Interviewer: The target is an ArsR/SmtB family metalloregulator, a transcription factor from a Patescibacteria bacterium: MNDVQKLERQLKAMANERRLLIIKELKKKSNMSVSELADALGTSIFPMSQHLRILRAAEIVIYKRRGRHVTYRLLLPQQQPIKQIIAQL

The starting binder is a nanobody: DVQLVESGGGLVQAGGSLRLSCAASGFTFSDYDMYWGRQAPGKGREWVSGINDLGNVKAYASSVKGRFTISRDNAKNTLYLQMNNLKPEDTALYYCVKGVNRPDLDPEEQVANGYWGQGTQVTVSS

Folding the sequences together gives this model.
């Protein structure tokens, strides 16, 4: 995947209010589970997992698995323009 | 082409158990949320259970919660449904369903818009 294709995927993943709110929350509190993010944003846990999958596929978030426990954080560092978009949230 | 082949159905007495399997091919199984749906004779399709791509988030229809357990093995491209304490009302053709990449759809909407497999019959006698 070339740089333009990656940027397109990242811009599409970020072009959604719910996903921008997830990124904003992960700026404040790293290493959050799906249930913690769902609680923070007042949403159902299953749709939250779908949004996280989109952000993960776009390389905006990463996850860490320990047994059955999965937590998410922002994938850092990011290149411009993604870095500046995240900074402004 | 996407293929979903269910197995493990059969005839069982009320209170019994069955374990359904679904062999998936023709797509990257680990990239998709997966679901079980069912259709009883003369009734519409309904969702039963769902599991996210990583396997860490599970959902159940209220009628089966506490009795059914969904799981997946991404290394084997296989979806499972453990059905315990079966009731005559569980009699249906059970389907493996591949979810869609449309966020904010709840499990019922995912099943309604998903790709359905061939089905396996579960018959629960009283």
């Amino acid at each position: 995947m070339n740089d333009v294709q990656k940027l397109e995927r990242q811009l599409k993943a970020m072009a959604n209010e719910r996903r921008l709110l997830i990124i904003k929350e992960l700026k404040k509190k790293s290493n959050m589970s799906v249930s913690e993010l769902a609680d923070a944003l007042g949403t159902s846990i299953f749709p939250m997992s779908q949004h996280l999958r989109i952000l993960r596929a776009a390389e905006i978030v990463i996850y860490k698995r320990r047994g059955r426990h999965v937590t998410y954080r922002l994938l850092l560092p990011q290149q411009q323009p993604i870095k500046q978009i995240i900074a402004q949230l | 082409d996407v293929q979903l082949v269910e197995s493990g159905g059969g005839l069982v007495q009320a209170g019994g158990s069955l374990r359904l399997s679904c062999a998936a091919s023709g797509f990257t199984f680990s990239d998709y949320d997966m679901y079980w749906g069912r259709q009883a004779p003369g009734k519409g399709r309904e969702w039963v259970s769902g599991i996210n791509d990583l396997g860490n988030v599970k959902a159940y229809a209220s009628s089966v919660k506490g009795r059914f357990t969904i799981s997946r093995d991404n290394a084997k491209n296989t979806l499972y449904l453990q059905m315990n304490n079966l009731k005559p009302e569980d009699t249906a053709l059970y389907y493996c369903v591949k979810g869609v990449n449309r966020p904010d759809l709840d499990p019922e909407e995912q099943v309604a818009n998903g790709y359905w497999g061939q089905g396996t019959q579960v018959t629960v006698s009283s």

How does it sit?

Designer: Structures and changes in binding all come from prediction, not measurement, and numbering runs sequentially along each chain. The nanobody covers a helical face. In CDR1, its D33 and Y35 rest against target F46, and D33 also bonds with target Q50 and R53. CDR2 stretches from that helix to the target's strands, while CDR3 meets target H51, R53 and I54.

Interviewer: Do Y35→L and V57→Y together leave the binder's affinity intact?

Designer: No, predicted affinity drops sharply. Binder Y35 and V57 both touch target F46, and V57 also nestles against V34, I45 and S49. The candidate has no reliable placement. Losing one ring or crowding in another could each spoil that patch.

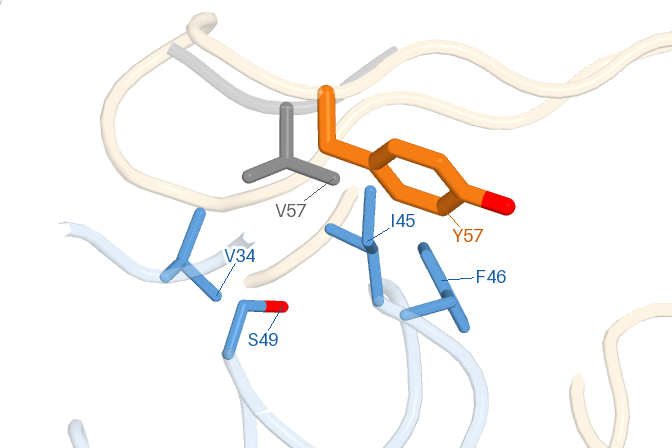
V57→Y beside target V34, I45, F46 and S49, with the old side chain gray, the new one orange and the target blue. The close-ups each come from a single predicted structure, whose polar contacts are dashed; a bond that most other predictions lack is treated as absent in the text.

Interviewer: Would L54→A make the binder better?

Designer: Probably not; it looks worse, with an uncertain pose. This CDR2 leucine lies against target R56 and Y63, its backbone hydrogen-bonding to R65. Alanine is presumably too short to preserve the packing.

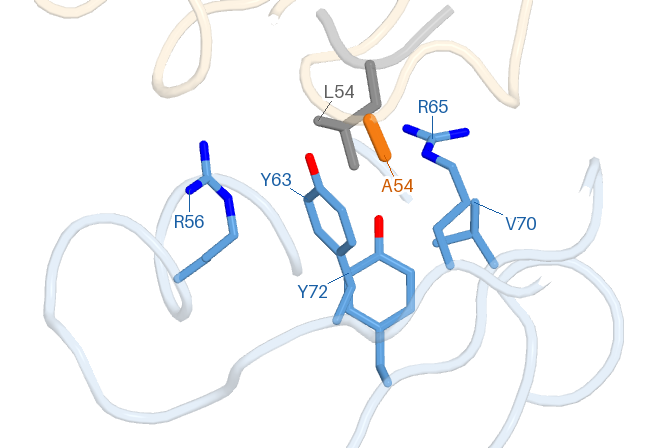
L54→A near target R56, Y63 and R65.

Interviewer: Is the candidate with D33→W and Y35→G an improvement?

Designer: No, it's a big predicted step backward, with no dependable pose. It gives up the aspartate's salt bridge to target R53 and hydrogen bond to Q50, plus the tyrosine ring against F46. Either loss could matter.

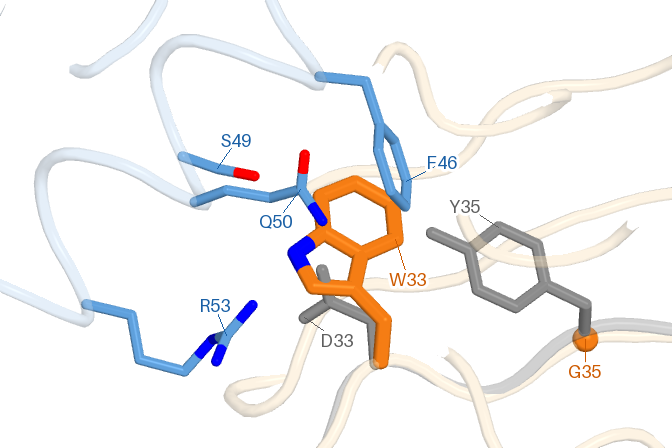
D33→W and Y35→G, overlaid on the template's pose, near target F46, Q50 and R53.

Interviewer: True or false: L54→Y weakens binding.

Designer: True, it's predicted to be much weaker, and its placement is unclear. With alanine also faring poorly, I infer that the space by target R56 and Y63 suits a medium-sized hydrophobic side chain.

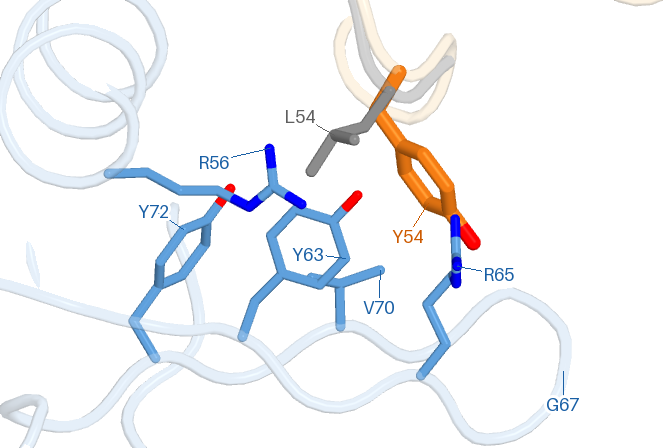
L54→Y near target R56, Y63 and R65.

Interviewer: Does affinity survive V100→P with L105→A?

Designer: Yes, predicted affinity is about the same. In CDR3, position 100 has no lasting target contact as either residue, and 105 only grazes target Q50 before and after. The template stays.

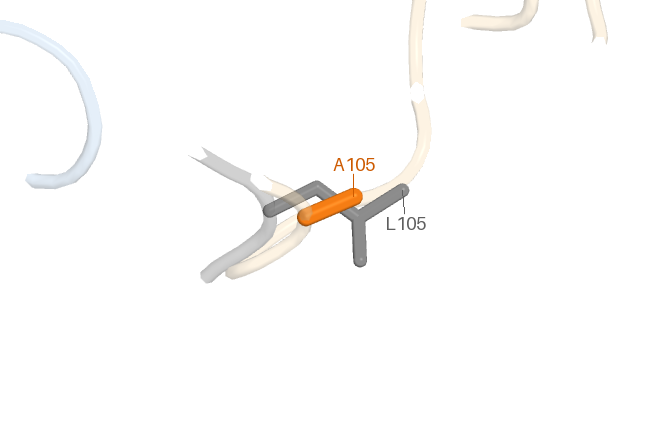
L105→A, with no target residue near enough to draw.

Interviewer: Would D53→Q help?

Designer: Probably not; it looks worse, and the pose becomes doubtful. Binder D53, in CDR2, leans on target R53 and forms a salt bridge with R56. Neutral glutamine cannot match that charge, which likely explains the loss.

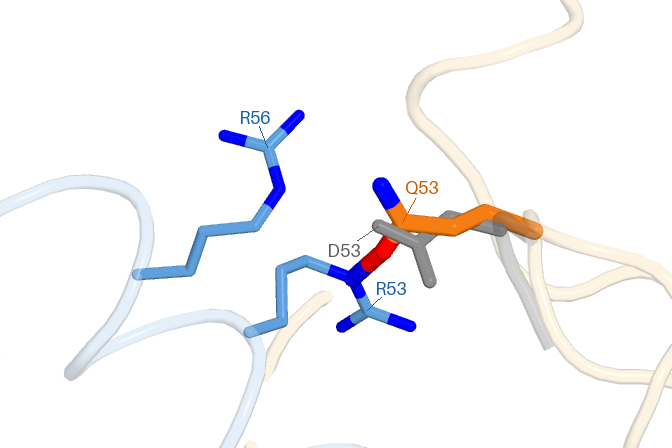
D53→Q beside target R53 and R56.

Interviewer: Does V57→F with P103→E improve on the template?

Designer: No, the prediction is far worse, without a settled pose. Phenylalanine may overfill the valine's place by target V34, I45 and F46, while glutamate brings charge where the CDR3 proline meets target H51 and I54. Their effects can't be separated.

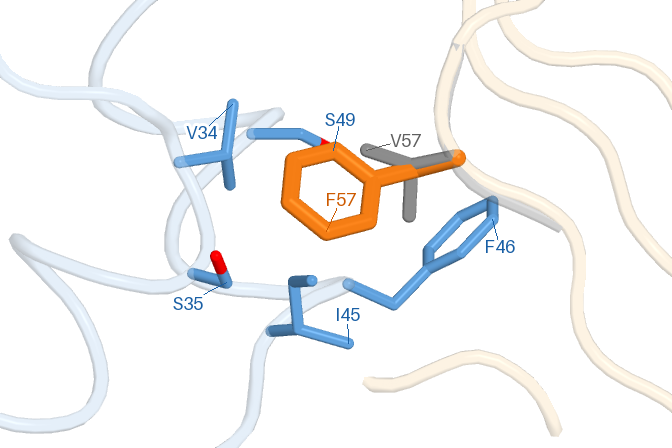
V57→F, overlaid on the template's pose, near target V34, I45 and F46.

Interviewer: True or false: K58→T with D106→N makes a weaker binder.

Designer: False, it's predicted to be stronger and becomes the template. Neither original residue holds a steady contact. Now T58 in CDR2 just brushes target F46, and N106 in CDR3 still has no regular partner, so the contacts don't explain the gain.

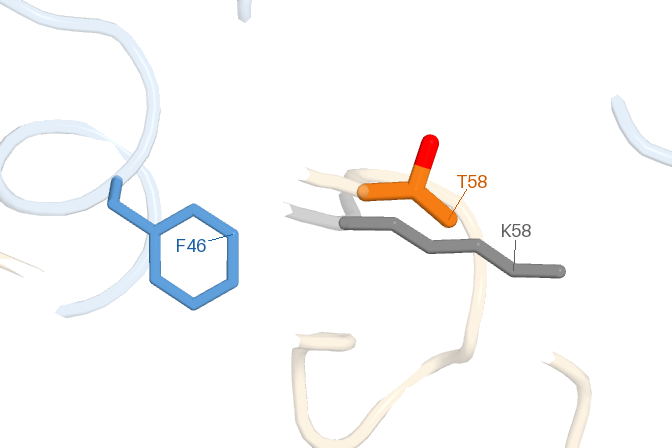
K58→T near target F46.

Interviewer: Do V57→L and N101→G leave affinity intact?

Designer: Yes, computed affinity hardly moves, so the template stays. Leucine keeps target V34, I45 and F46 but leaves S49, which binder N52 now hydrogen-bonds instead of packing against. Glycine forfeits CDR3's hydrogen bond to target R53. The binder's D33 salt bridge and Y35 packing also go, so those appear dispensable here.

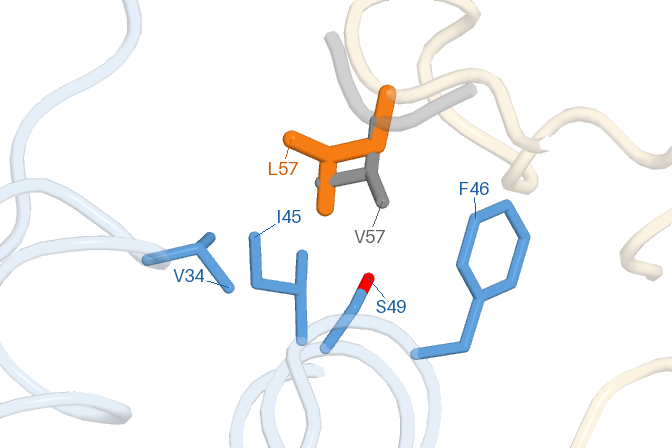
V57→L beside target V34, I45, F46 and S49.

Interviewer: Would G50→R with R102→N make it better?

Designer: Probably not; it looks far worse, with no trustworthy pose. Binder G50, in CDR2, skims target F46, and R102, in CDR3, skims Q50. Arginine may not fit where glycine sits, though the other change could contribute.

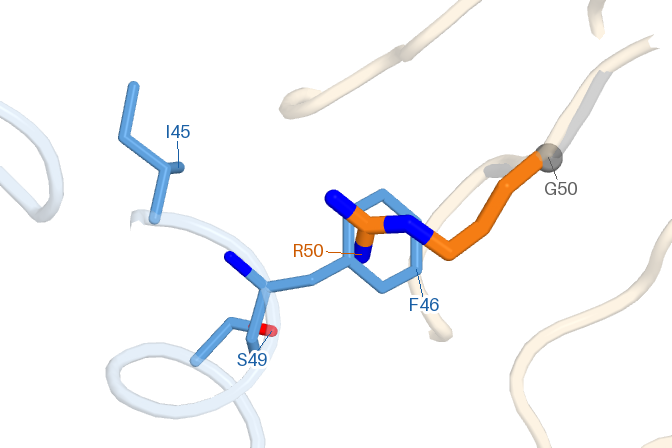
G50→R, overlaid on the template's pose, near target I45, F46 and S49.

Interviewer: Is V57→L with T58→K an improvement?

Designer: No, it's predicted to be on par, and isn't kept. Leucine again covers target V34, I45 and F46, while binder D33 and Y35 slip off F46. The restored lysine brushes F46 as threonine does, so threonine doesn't look essential.

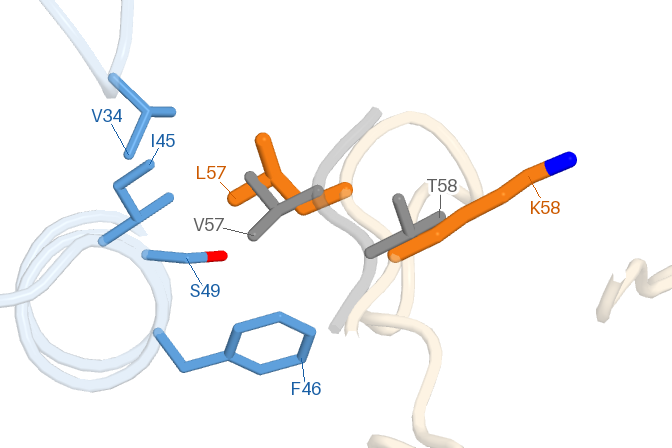
V57→L and T58→K near target V34, I45 and F46.

Interviewer: True or false: D31→L with G50→N weakens the binder.

Designer: True, expected binding is much weaker and the placement unreliable. D31, in CDR1, lightly touches target R53, so leucine removes a negative charge near an arginine. Asparagine adds bulk beside target F46. Either may be responsible.

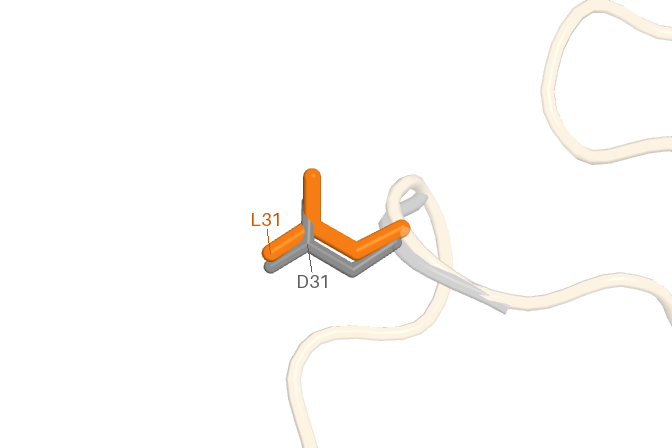
D31→L, overlaid on the template's pose, with no target residue near enough to draw.

Interviewer: Does affinity hold with D31→Y and P103→H?

Designer: No, predicted affinity falls steeply, and no clear pose emerges. The charge near target R53 goes again, along with the proline lying against target Q50, H51 and I54. Proline's rigidity may help shape CDR3, but that change isn't isolated.

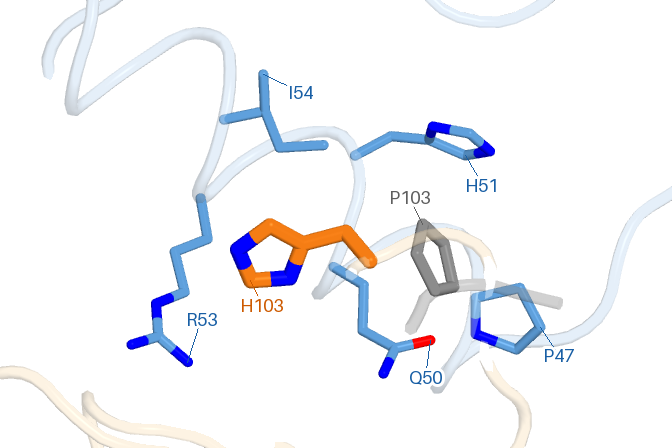
P103→H near target Q50, H51 and I54.

Interviewer: Would N56→Q with D104→I make the binder better?

Designer: Probably, yes, and it becomes the template. In CDR2, the longer glutamine keeps target V70, adds V34 and hydrogen-bonds to Y72. In CDR3, D104 has no steady partner by this stage, whereas isoleucine settles against target P47, Q50, H51 and I54. Target Q50 trades its contacts with binder D33 and P103 for hydrogen bonds to Q110 and the L105 backbone. Both changes plausibly help.

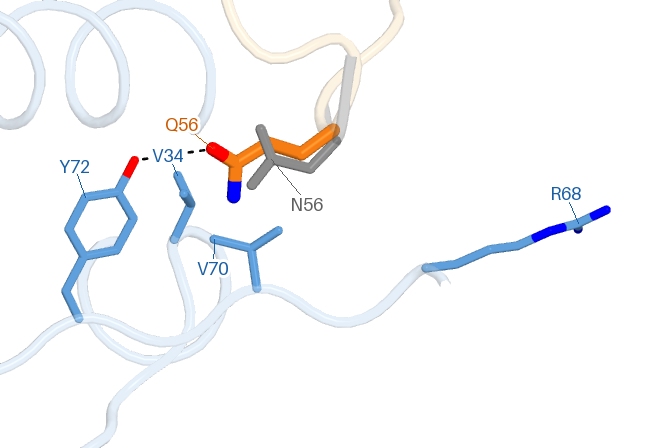
N56→Q near target V34, V70 and Y72.

Interviewer: Is R102→D with I104→D an improvement on that template?

Designer: No, it's a large predicted setback. Binder R102 sits near the like-charged target R19, while D102 only grazes Q50. D104 gains a salt bridge to target R18 but abandons the isoleucine's packing, and the L105 backbone bond to Q50 disappears. I suspect better charge pairing can't replace that fit.

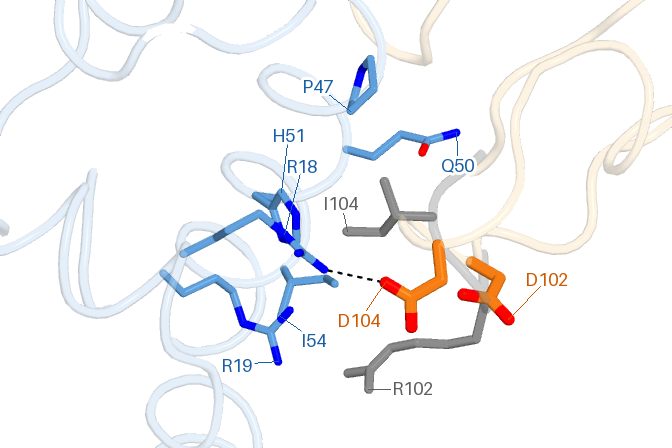
R102→D and I104→D near target R18, R19, P47, Q50 and H51.

Interviewer: True or false: G50→Y weakens binding.

Designer: True, it's predicted to be far weaker, with no firm pose. This lone change implicates binder position 50 directly. Arginine and asparagine also appear in poor candidates, suggesting there is little room beside target F46.

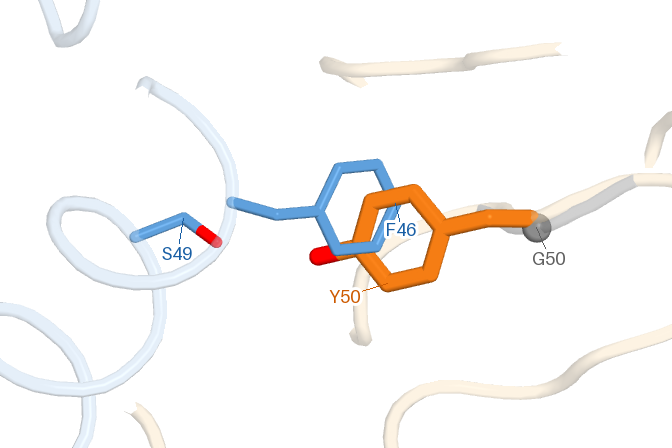
G50→Y, overlaid on the template's pose, near target F46 and S49.

Interviewer: Does N52→D leave affinity intact?

Designer: Better than intact: predicted affinity increases, and the change is kept. The CDR2 asparagine rests against target S49; aspartate keeps that contact and adds a hydrogen bond. A carboxylate is a good acceptor for serine's hydroxyl, and its charge may suit this arginine-rich face.

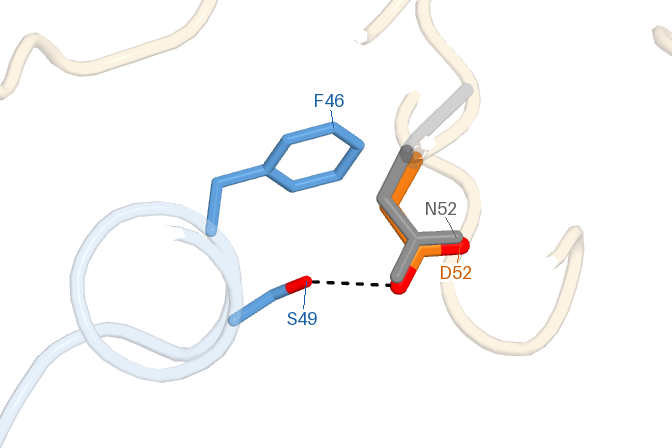
N52→D beside target F46 and S49.

Interviewer: Which design comes out best overall?

Designer: That last candidate, carrying N52→D, N56→Q, K58→T, D104→I and D106→N. It has a confidently modelled interface and is predicted to bind far better than the start.

Its sequence is: DVQLVESGGGLVQAGGSLRLSCAASGFTFSDYDMYWGRQAPGKGREWVSGIDDLGQVTAYASSVKGRFTISRDNAKNTLYLQMNNLKPEDTALYYCVKGVNRPILNPEEQVANGYWGQGTQVTVSS

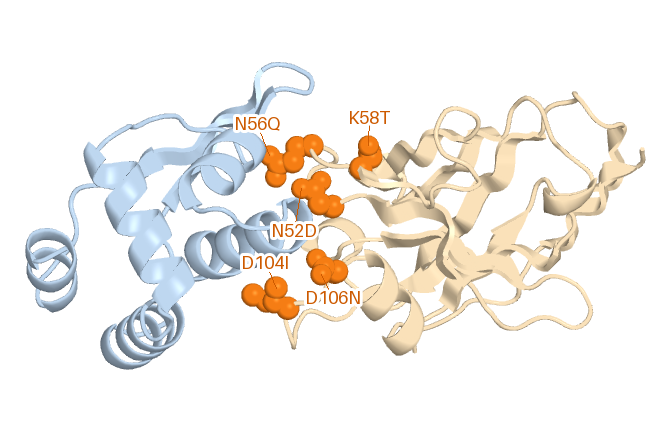
The final complex, with the target pale blue, the binder pale orange and side chains that differ from the start as orange spheres.

Interviewer: What does this target want from a binder?

Designer: The predictions favor acidic residues facing its central helix: binder D52 at target S49, and D53, supported by D33, at the R53 and R56 arginines. They favor moderate hydrophobic side chains, with leucine at binder 54 against target R56 and Y63, and valine or leucine at 57 against V34, I45 and F46. Binder Q56 reaching target Y72 and I104 lying on P47, Q50 and H51 are favored as a pair.

Keep binder G50, and avoid shrinking 54, putting an aromatic ring there or neutralizing 53. Rings at 57 and replacements at 31, 33, 35 and 103 also look risky, though that evidence comes only from combined changes.